# Reviewing a minibinder for ribosomal processing cysteine protease Prp

The binder covers a surface of this Bacillota bacterium protease centred on one helix, with nonpolar side chains along its face and glutamines toward one end. A second helix, a strand and a loop form the edges. The binder, 72 residues long, lays its helices 2 and 3 across this surface.

Target sequence: MTKIRLFFNGNDIIGFSAEGHTGFADRGEDIVCAAISVLTQTAVIGLQQELGLKVDVEIKDGLLQCRLPVQVDDRLWQQSQVILRVMYAGLRAILQEYGKQYLDIEEVEQCG

Starting binder: MSLAEEIKELADELAEKAKGDEKYAVPVRLMVVNARAVAAISDNEGEESEELKRRIIKDLKSAIKTFDEINQ

Predicted starting complex, target first:
């Protein structure tokens, strides 16, 4: 099971983490897990390459964590939210199809 | 071959090998579309986000391997 945490400040997504692997017999052959991984990694690449944002990225075995920088101008910030919400929409589509035992999505409010 | 070219080729291969599969249609479509987007926004000489792109390559190869086994 992959656990996704989306970190919120109000209505804004300020970061996310993707943690763990599914309860499948072979994680390297799990199509659902690969899709989750591609979705999250694409979002980070979009933030880095399309928007030029200096995101704080941590990549470890079974973990991807991404946090947006502080003090981003309003237009770039709005564009980052589009990228992250498109990622979120894709993750929800996977959750609806397979995710009861494969994907958990938690929204986490950050207290500043 | 650049990482972007490899991602594009693997996405195309996955799309072909997964053709007609209804069980994994949603995750395959999401993988293929997003991987193609990554390839499209990446320059041939761009090394930005190299580790993330290598992980996408690994993910695509893993999915392709699974379909090779399903199609046997």
């Amino acid at each position: 099971m992959t656990k996704i945490r989306l970190f919120f400040n109000g209505n804004d997504i300020i970061g996310f983490s993707a943690e763990g692997h599914t309860g499948f017999a072979d994680r390297g052959e799990d199509i659902v897990c690969a899709a989750i991984s591609v979705l999250t990694q694409t979002a980070v690449i979009g933030l880095q390459q399309e928007l030029g944002l200096k995101v704080d990225v941590e990549i470890k075995d079974g973990l991807l964590q991404c946090r947006l920088p502080v003090q981003v101008d309003d237009r770039l910030w709005q564009q980052s939210q589009v990228i992250l919400r498109v990622m979120y929409a894709g993750l929800r589509a996977i959750l609806q199809e397979y995710g009861k035992q494969y994907l958990d999505i938690e929204e986490v409010e950050q207290c500043g | 071959m650049s990482l972007a070219e490899e991602i594009k080729e693997l996405a195309d291969e996955l799309a072909e090998k997964a053709k007609g599969d209804e069980k994994y249609a949603v995750p395959v479509r999401l993988m293929v579309v997003n991987a193609r987007a990554v390839a499209a926004i990446s320059d041939n000489e761009g090394e930005e986000s190299e580790e993330l792109k290598r992980r996408i390559i690994k993910d695509l190869k893993s999915a392709i391997k699974t379909f090779d086994e399903i199609n046997q």

None of these binders has been made or assayed, so all structures and binding effects are predictions. Each step alters the template, the best design so far, and is compared with it. Substitutions are always in the binder, and target residues are labelled as such.

## Step 1: M31V, R55L, I56P, K65R

Predicted binding is much weaker, with no reliable pose. M31 in helix 2 normally rests on target A34, A35 and V38. Valine may not reach them, and proline at 56 probably distorts helix 3.

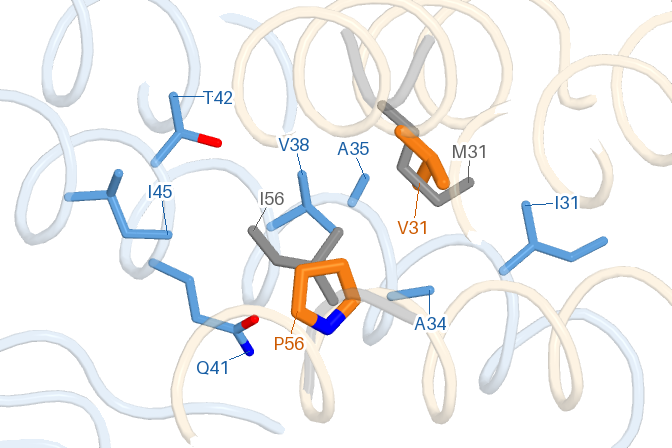
M31V and I56P with target A34, A35, V38 and Q41; old side chains are gray, new ones orange and target residues blue. In every panel, a dashed line is a polar contact in that particular model; a bond that most other predictions lack is treated as absent in the text.

## Step 2: V26L, V28A, S49V, I56R

The design scores far below the template and cannot be placed confidently. In helix 3, valine cannot keep the S49 hydrogen bond to target Q48, and arginine may crowd target Q41, where I56 sat.

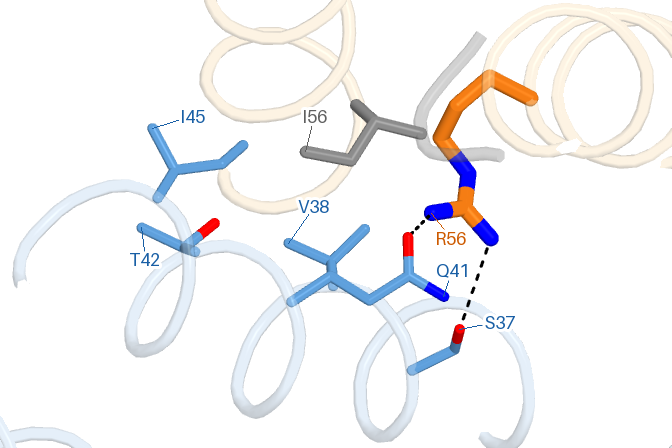
I56R with target V38, Q41 and I45.

## Step 3: I41M, N44S, E48D, S62T

These substitutions are predicted to be neutral, and the template stays. In the loop between helices 2 and 3, M41 adds contact with target G46 and S44 meets target Q49. The shorter D48 only grazes target Q48, and S49 loses its hydrogen bond, perhaps cancelling the gains.

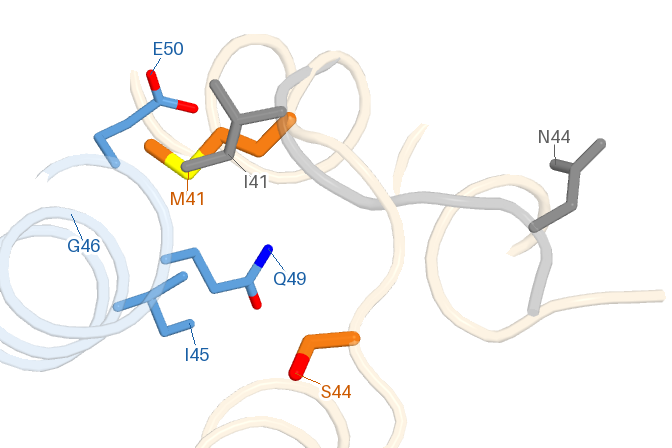
I41M and N44S with target G46, Q49 and E50.

## Step 4: K23L, A35M, I41H, E51W

The modelled interface deteriorates sharply, leaving no dependable pose. Larger side chains replace A35 near target V38 and E51 on target I59. Crowding is possible, but cannot be checked without a pose.

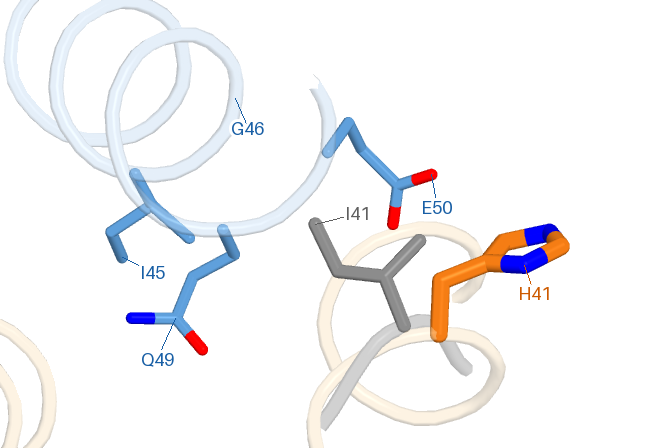
I41H with target I45, Q49 and E50.

## Step 5: V26L, V38T, E51I, A63Q

Predicted binding is weaker. T38 in helix 2 turns a nonpolar contact with target T42 into a hydrogen bond, and Q63 reaches target I31 and A34. However, binder D59 loses its hydrogen bond to target Q41, which may outweigh these additions.

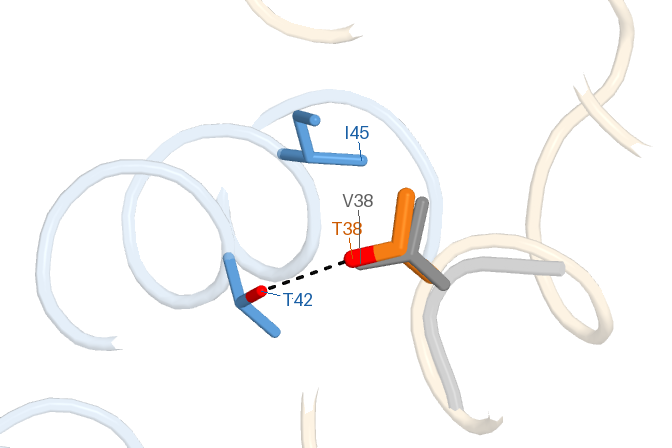
V38T with target T42 and I45.

## Step 6: L30K, E48P, E51R, I56M

This set is predicted to be very harmful, and no convincing pose emerges. L30 in helix 2 lay against target G90 and I94, a nonpolar spot likely to disfavor charged lysine.

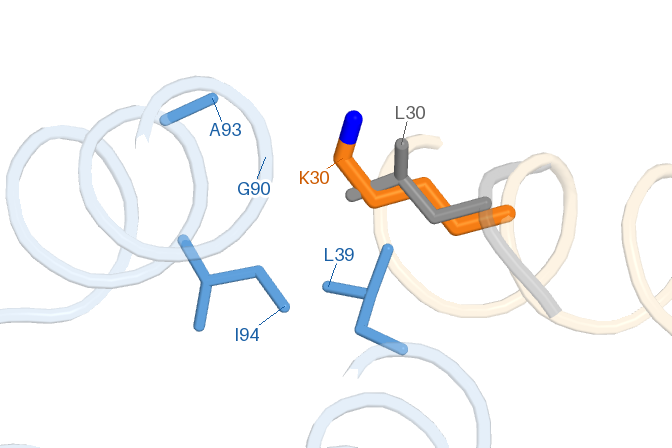
L30K with target L39, G90 and I94.

## Step 7: L30V, I41S, E48S, L52W

The result scores far below the template. W52 in helix 3 keeps the leucine's partners and adds target V57, L64 and Q48. Yet both serines make only faint contact, and binder S49 and K53 lose hydrogen bonds to target Q48 and Q49. The large ring may displace its neighbors.

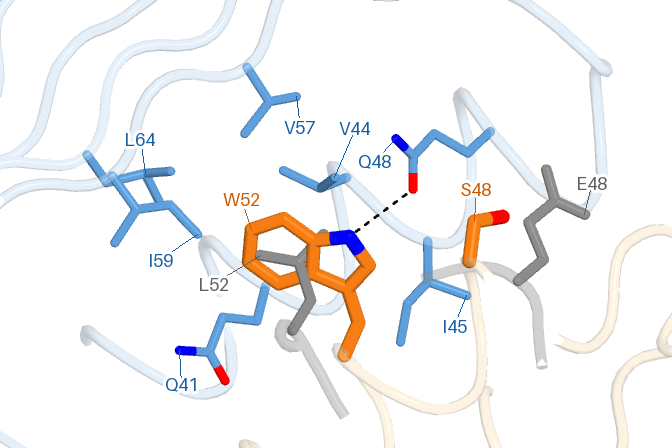
L52W and E48S with target V44, Q48, V57 and L64.

## Step 8: Y24E, I41F, E51K, F67L

Predicted binding is far weaker. E24 and L67 still touch target I31, though without aromatic rings, and F41 adds target I45. K51 slips from target I59, and the same two glutamine hydrogen bonds disappear, a plausible cost.

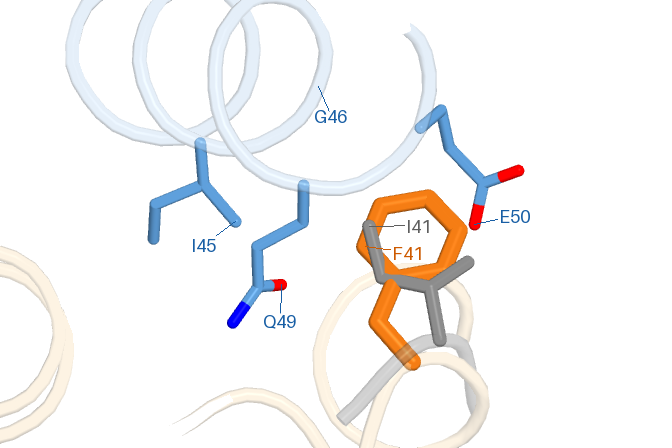
I41F with target I45 and E50.

## Step 9: S42P, D43E, G46D, S62T

The modelled interface improves, and this design becomes the template. Where serine barely met target D30, T62 in helix 3 lies against target G28, E29, D30 and A34 and hydrogen-bonds to the G28 backbone. The three loop substitutions make little contact, though proline may stiffen the loop. S62T was also in neutral step 3, so it cannot take sole credit.

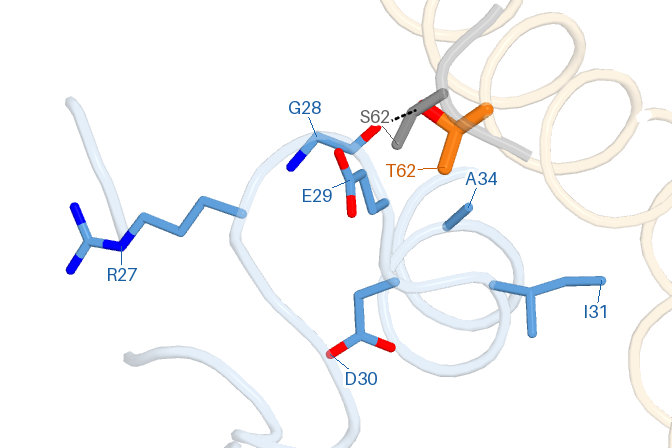
S62T with target G28, E29, D30 and A34.

## Step 10: L30Q, N44L, S49K, I56N

The combination is predicted to be strongly deleterious, with no trustworthy pose. Polar amides replace L30, on target L39, G90 and I94, and I56, on target V38 and Q41. Burying them is probably costly.

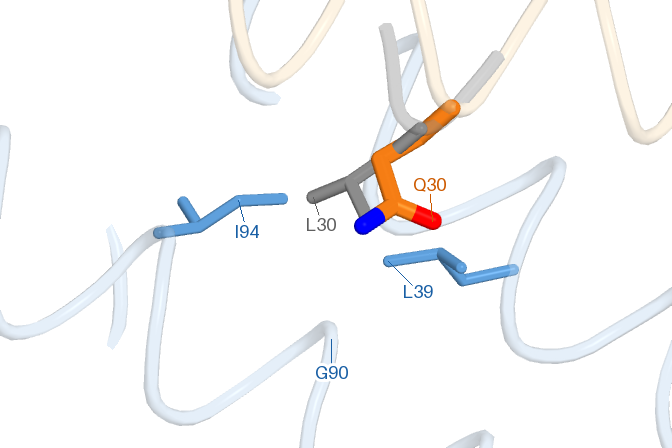
L30Q with target L39, G90 and I94.

## Step 11: V26M, L30S, R55G, T66W

The modelled interface deteriorates badly. M26 gains target I94 and W66 spreads over the target's loop, but S30 gives up target G90 and I94, and G55 leaves target I59. The new peripheral contacts apparently cannot replace these central ones.

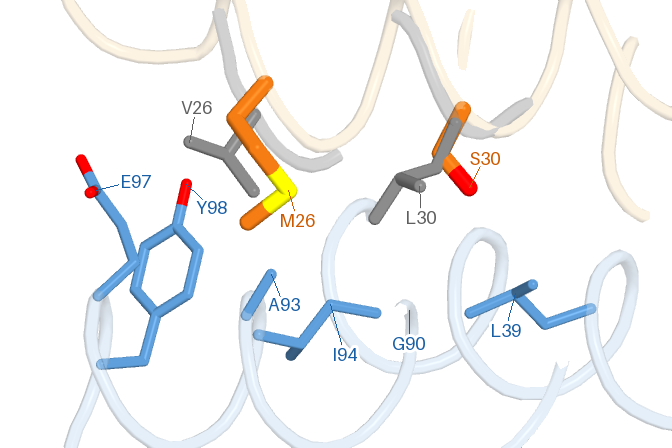
V26M and L30S with target L39, G90, I94 and E97.

## Step 12: A18S, V26L, I41M, E48D

These changes are predicted to be harmless but are not kept. L26 adds target I94, and M41 reaches target I45, G46 and E50. In exchange, position 48 loses its hydrogen bond to target Q48, and binder T62 loosens from the target's loop. S18 makes no steady contact.

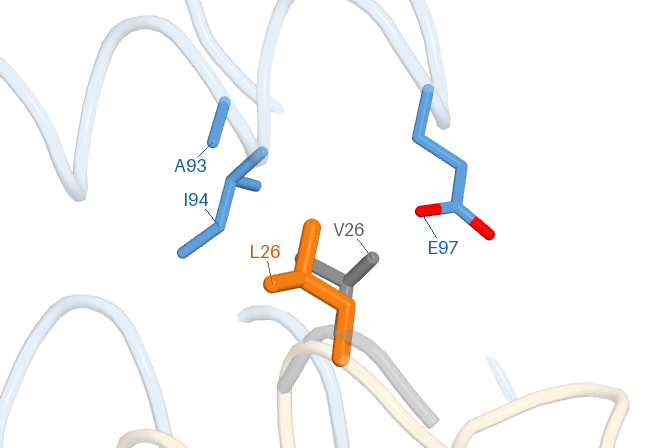
V26L with target A93, I94 and E97.

## Step 13: D46F, L52V, T62D, T66H

Predicted binding is much weaker. The shorter V52 loses target V44 and I59. D62 abandons the target's loop, possibly repelled by its acidic E29 and D30.

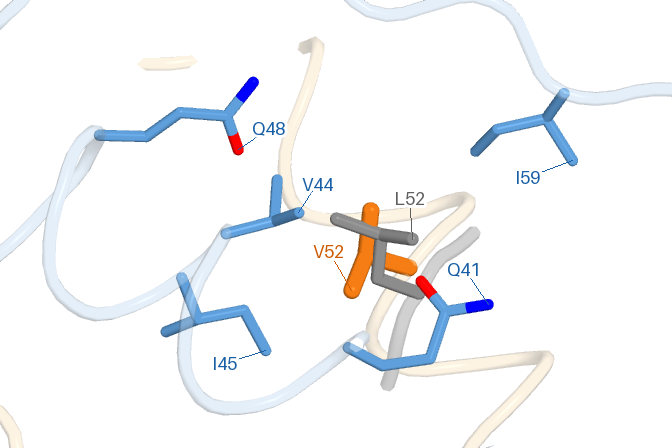
L52V with target V44, I45 and I59.

## Step 14: N34H, P42N, I56S, D59P

The design scores well below the template and has no credible pose. D59 hydrogen-bonded to target S37 and Q41. Proline cannot form those side-chain bonds and probably kinks helix 3, while S56 removes nonpolar bulk nearby.

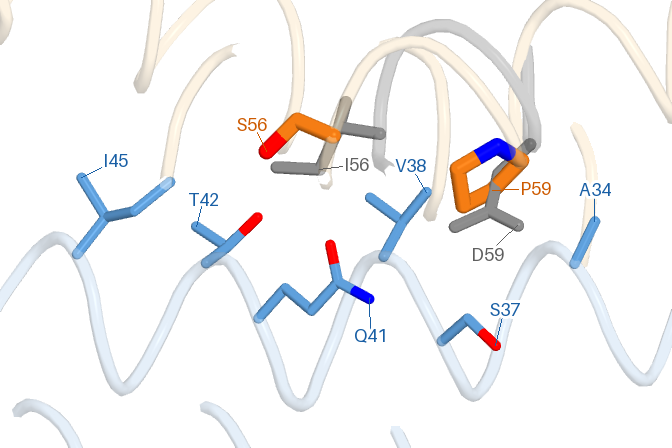
D59P and I56S with target S37, V38 and Q41.

## Step 15: A4T, D21N, E48T, I56V

The net effect is predicted to be neutral, so the template stands. T4 and N21 lie outside the interface. T48 still touches target Q48 and V57, and binder S49 takes over the hydrogen bond to that glutamine. V56 contacts the target only lightly, but retains isoleucine's branched, nonpolar character, which may explain the tolerance.

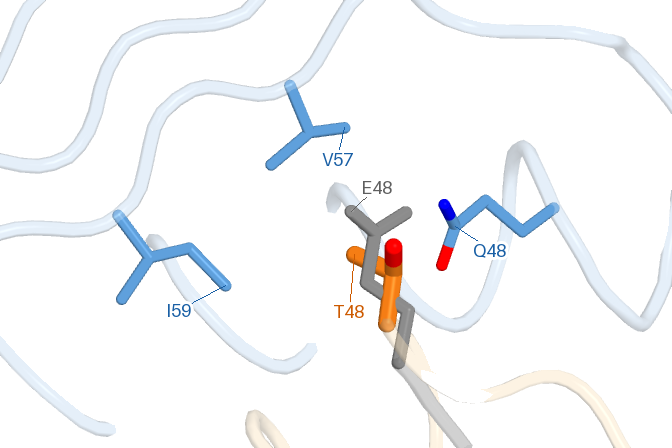
E48T with target Q48, V57 and I59.

## Step 16: V26M, N34T, A35M, S49N

This set is predicted to be very harmful. M26 extends to target I94 and Y98, and N49 hydrogen-bonds to target Q48. But T34 scarcely touches target T42, and binder L30 loses target L39 and G90. The larger M35, now against target V38, may push helix 2 out of place.

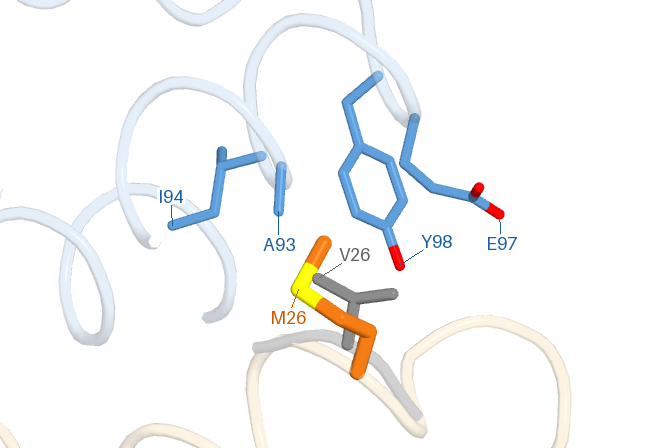
V26M with target A93, I94, E97 and Y98.

## Step 17: I41M, E48D, S49I, T66V

Predicted binding is stronger, and all four substitutions enter the template. M41 covers target I45, G46, Q49 and E50. At the start of helix 3, I49 meets target I45, Q48 and Q49, where serine met only the last. D48 shifts to target I59, V66 rests on target E29, and binder D46 and the P42 backbone hydrogen-bond to the two glutamines. I41M and E48D appeared together in two neutral steps, suggesting that S49I or T66V matters, though neither is isolated.

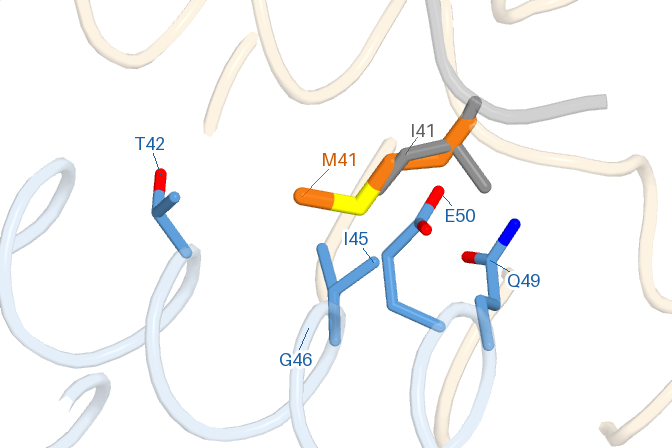
I41M with target I45, G46, Q49 and E50.

## Step 18: A35E, L52I, R55D, T62S

The modelled interface deteriorates greatly. I52 keeps the leucine's partners, and E35 hydrogen-bonds to target T42. However, D55 loses target I59, as do binder D48 and E51, and S62 covers less of the target's loop. Shortening R55 and placing a charge against target V38 are both plausible causes.

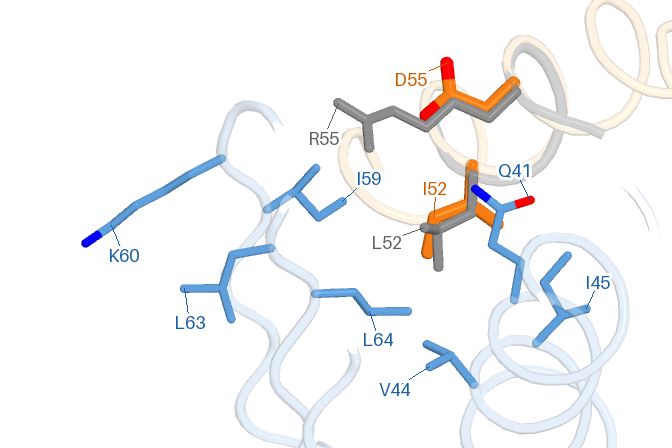
L52I and R55D with target Q41, V44, I45 and I59.

## The resulting design

The best design comes from step 17 and carries I41M, S42P, D43E, G46D, E48D, S49I, S62T and T66V. It scores above the starting binder, with a confidently predicted interface.

Final binder: MSLAEEIKELADELAEKAKGDEKYAVPVRLMVVNARAVAAMPENEDEDIEELKRRIIKDLKTAIKVFDEINQ

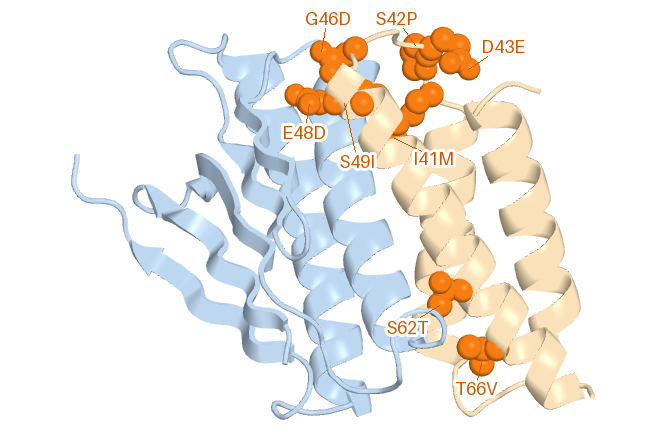
The whole complex, with the target pale blue, the binder pale orange and side chains changed from the start as orange spheres.

## What this target wants

Every step combines substitutions, so preferences at single positions are inferences. The predictions favor a nonpolar core: L30 on target L39, G90 and I94; M31 on target A34, A35 and V38; L52 on target V44, I45 and I59; and isoleucine or valine at 56, near target V38 and Q41. Beside this core, they favor D59 hydrogen-bonded to target S37 and Q41, and the long R55 lying across target Q41 and I59.

At the edges, the favored design has M41 and I49 around target I45, hydrogen-bond partners for target Q48 and Q49, and T62 against the target's loop. Position 48 accepts glutamate, aspartate or threonine.

Avoid prolines within helix 3, polar residues at 30 or 56, and enlargement of A35. Every set that replaces L30, E51, L52 or R55 scores below its template, even when it adds contacts.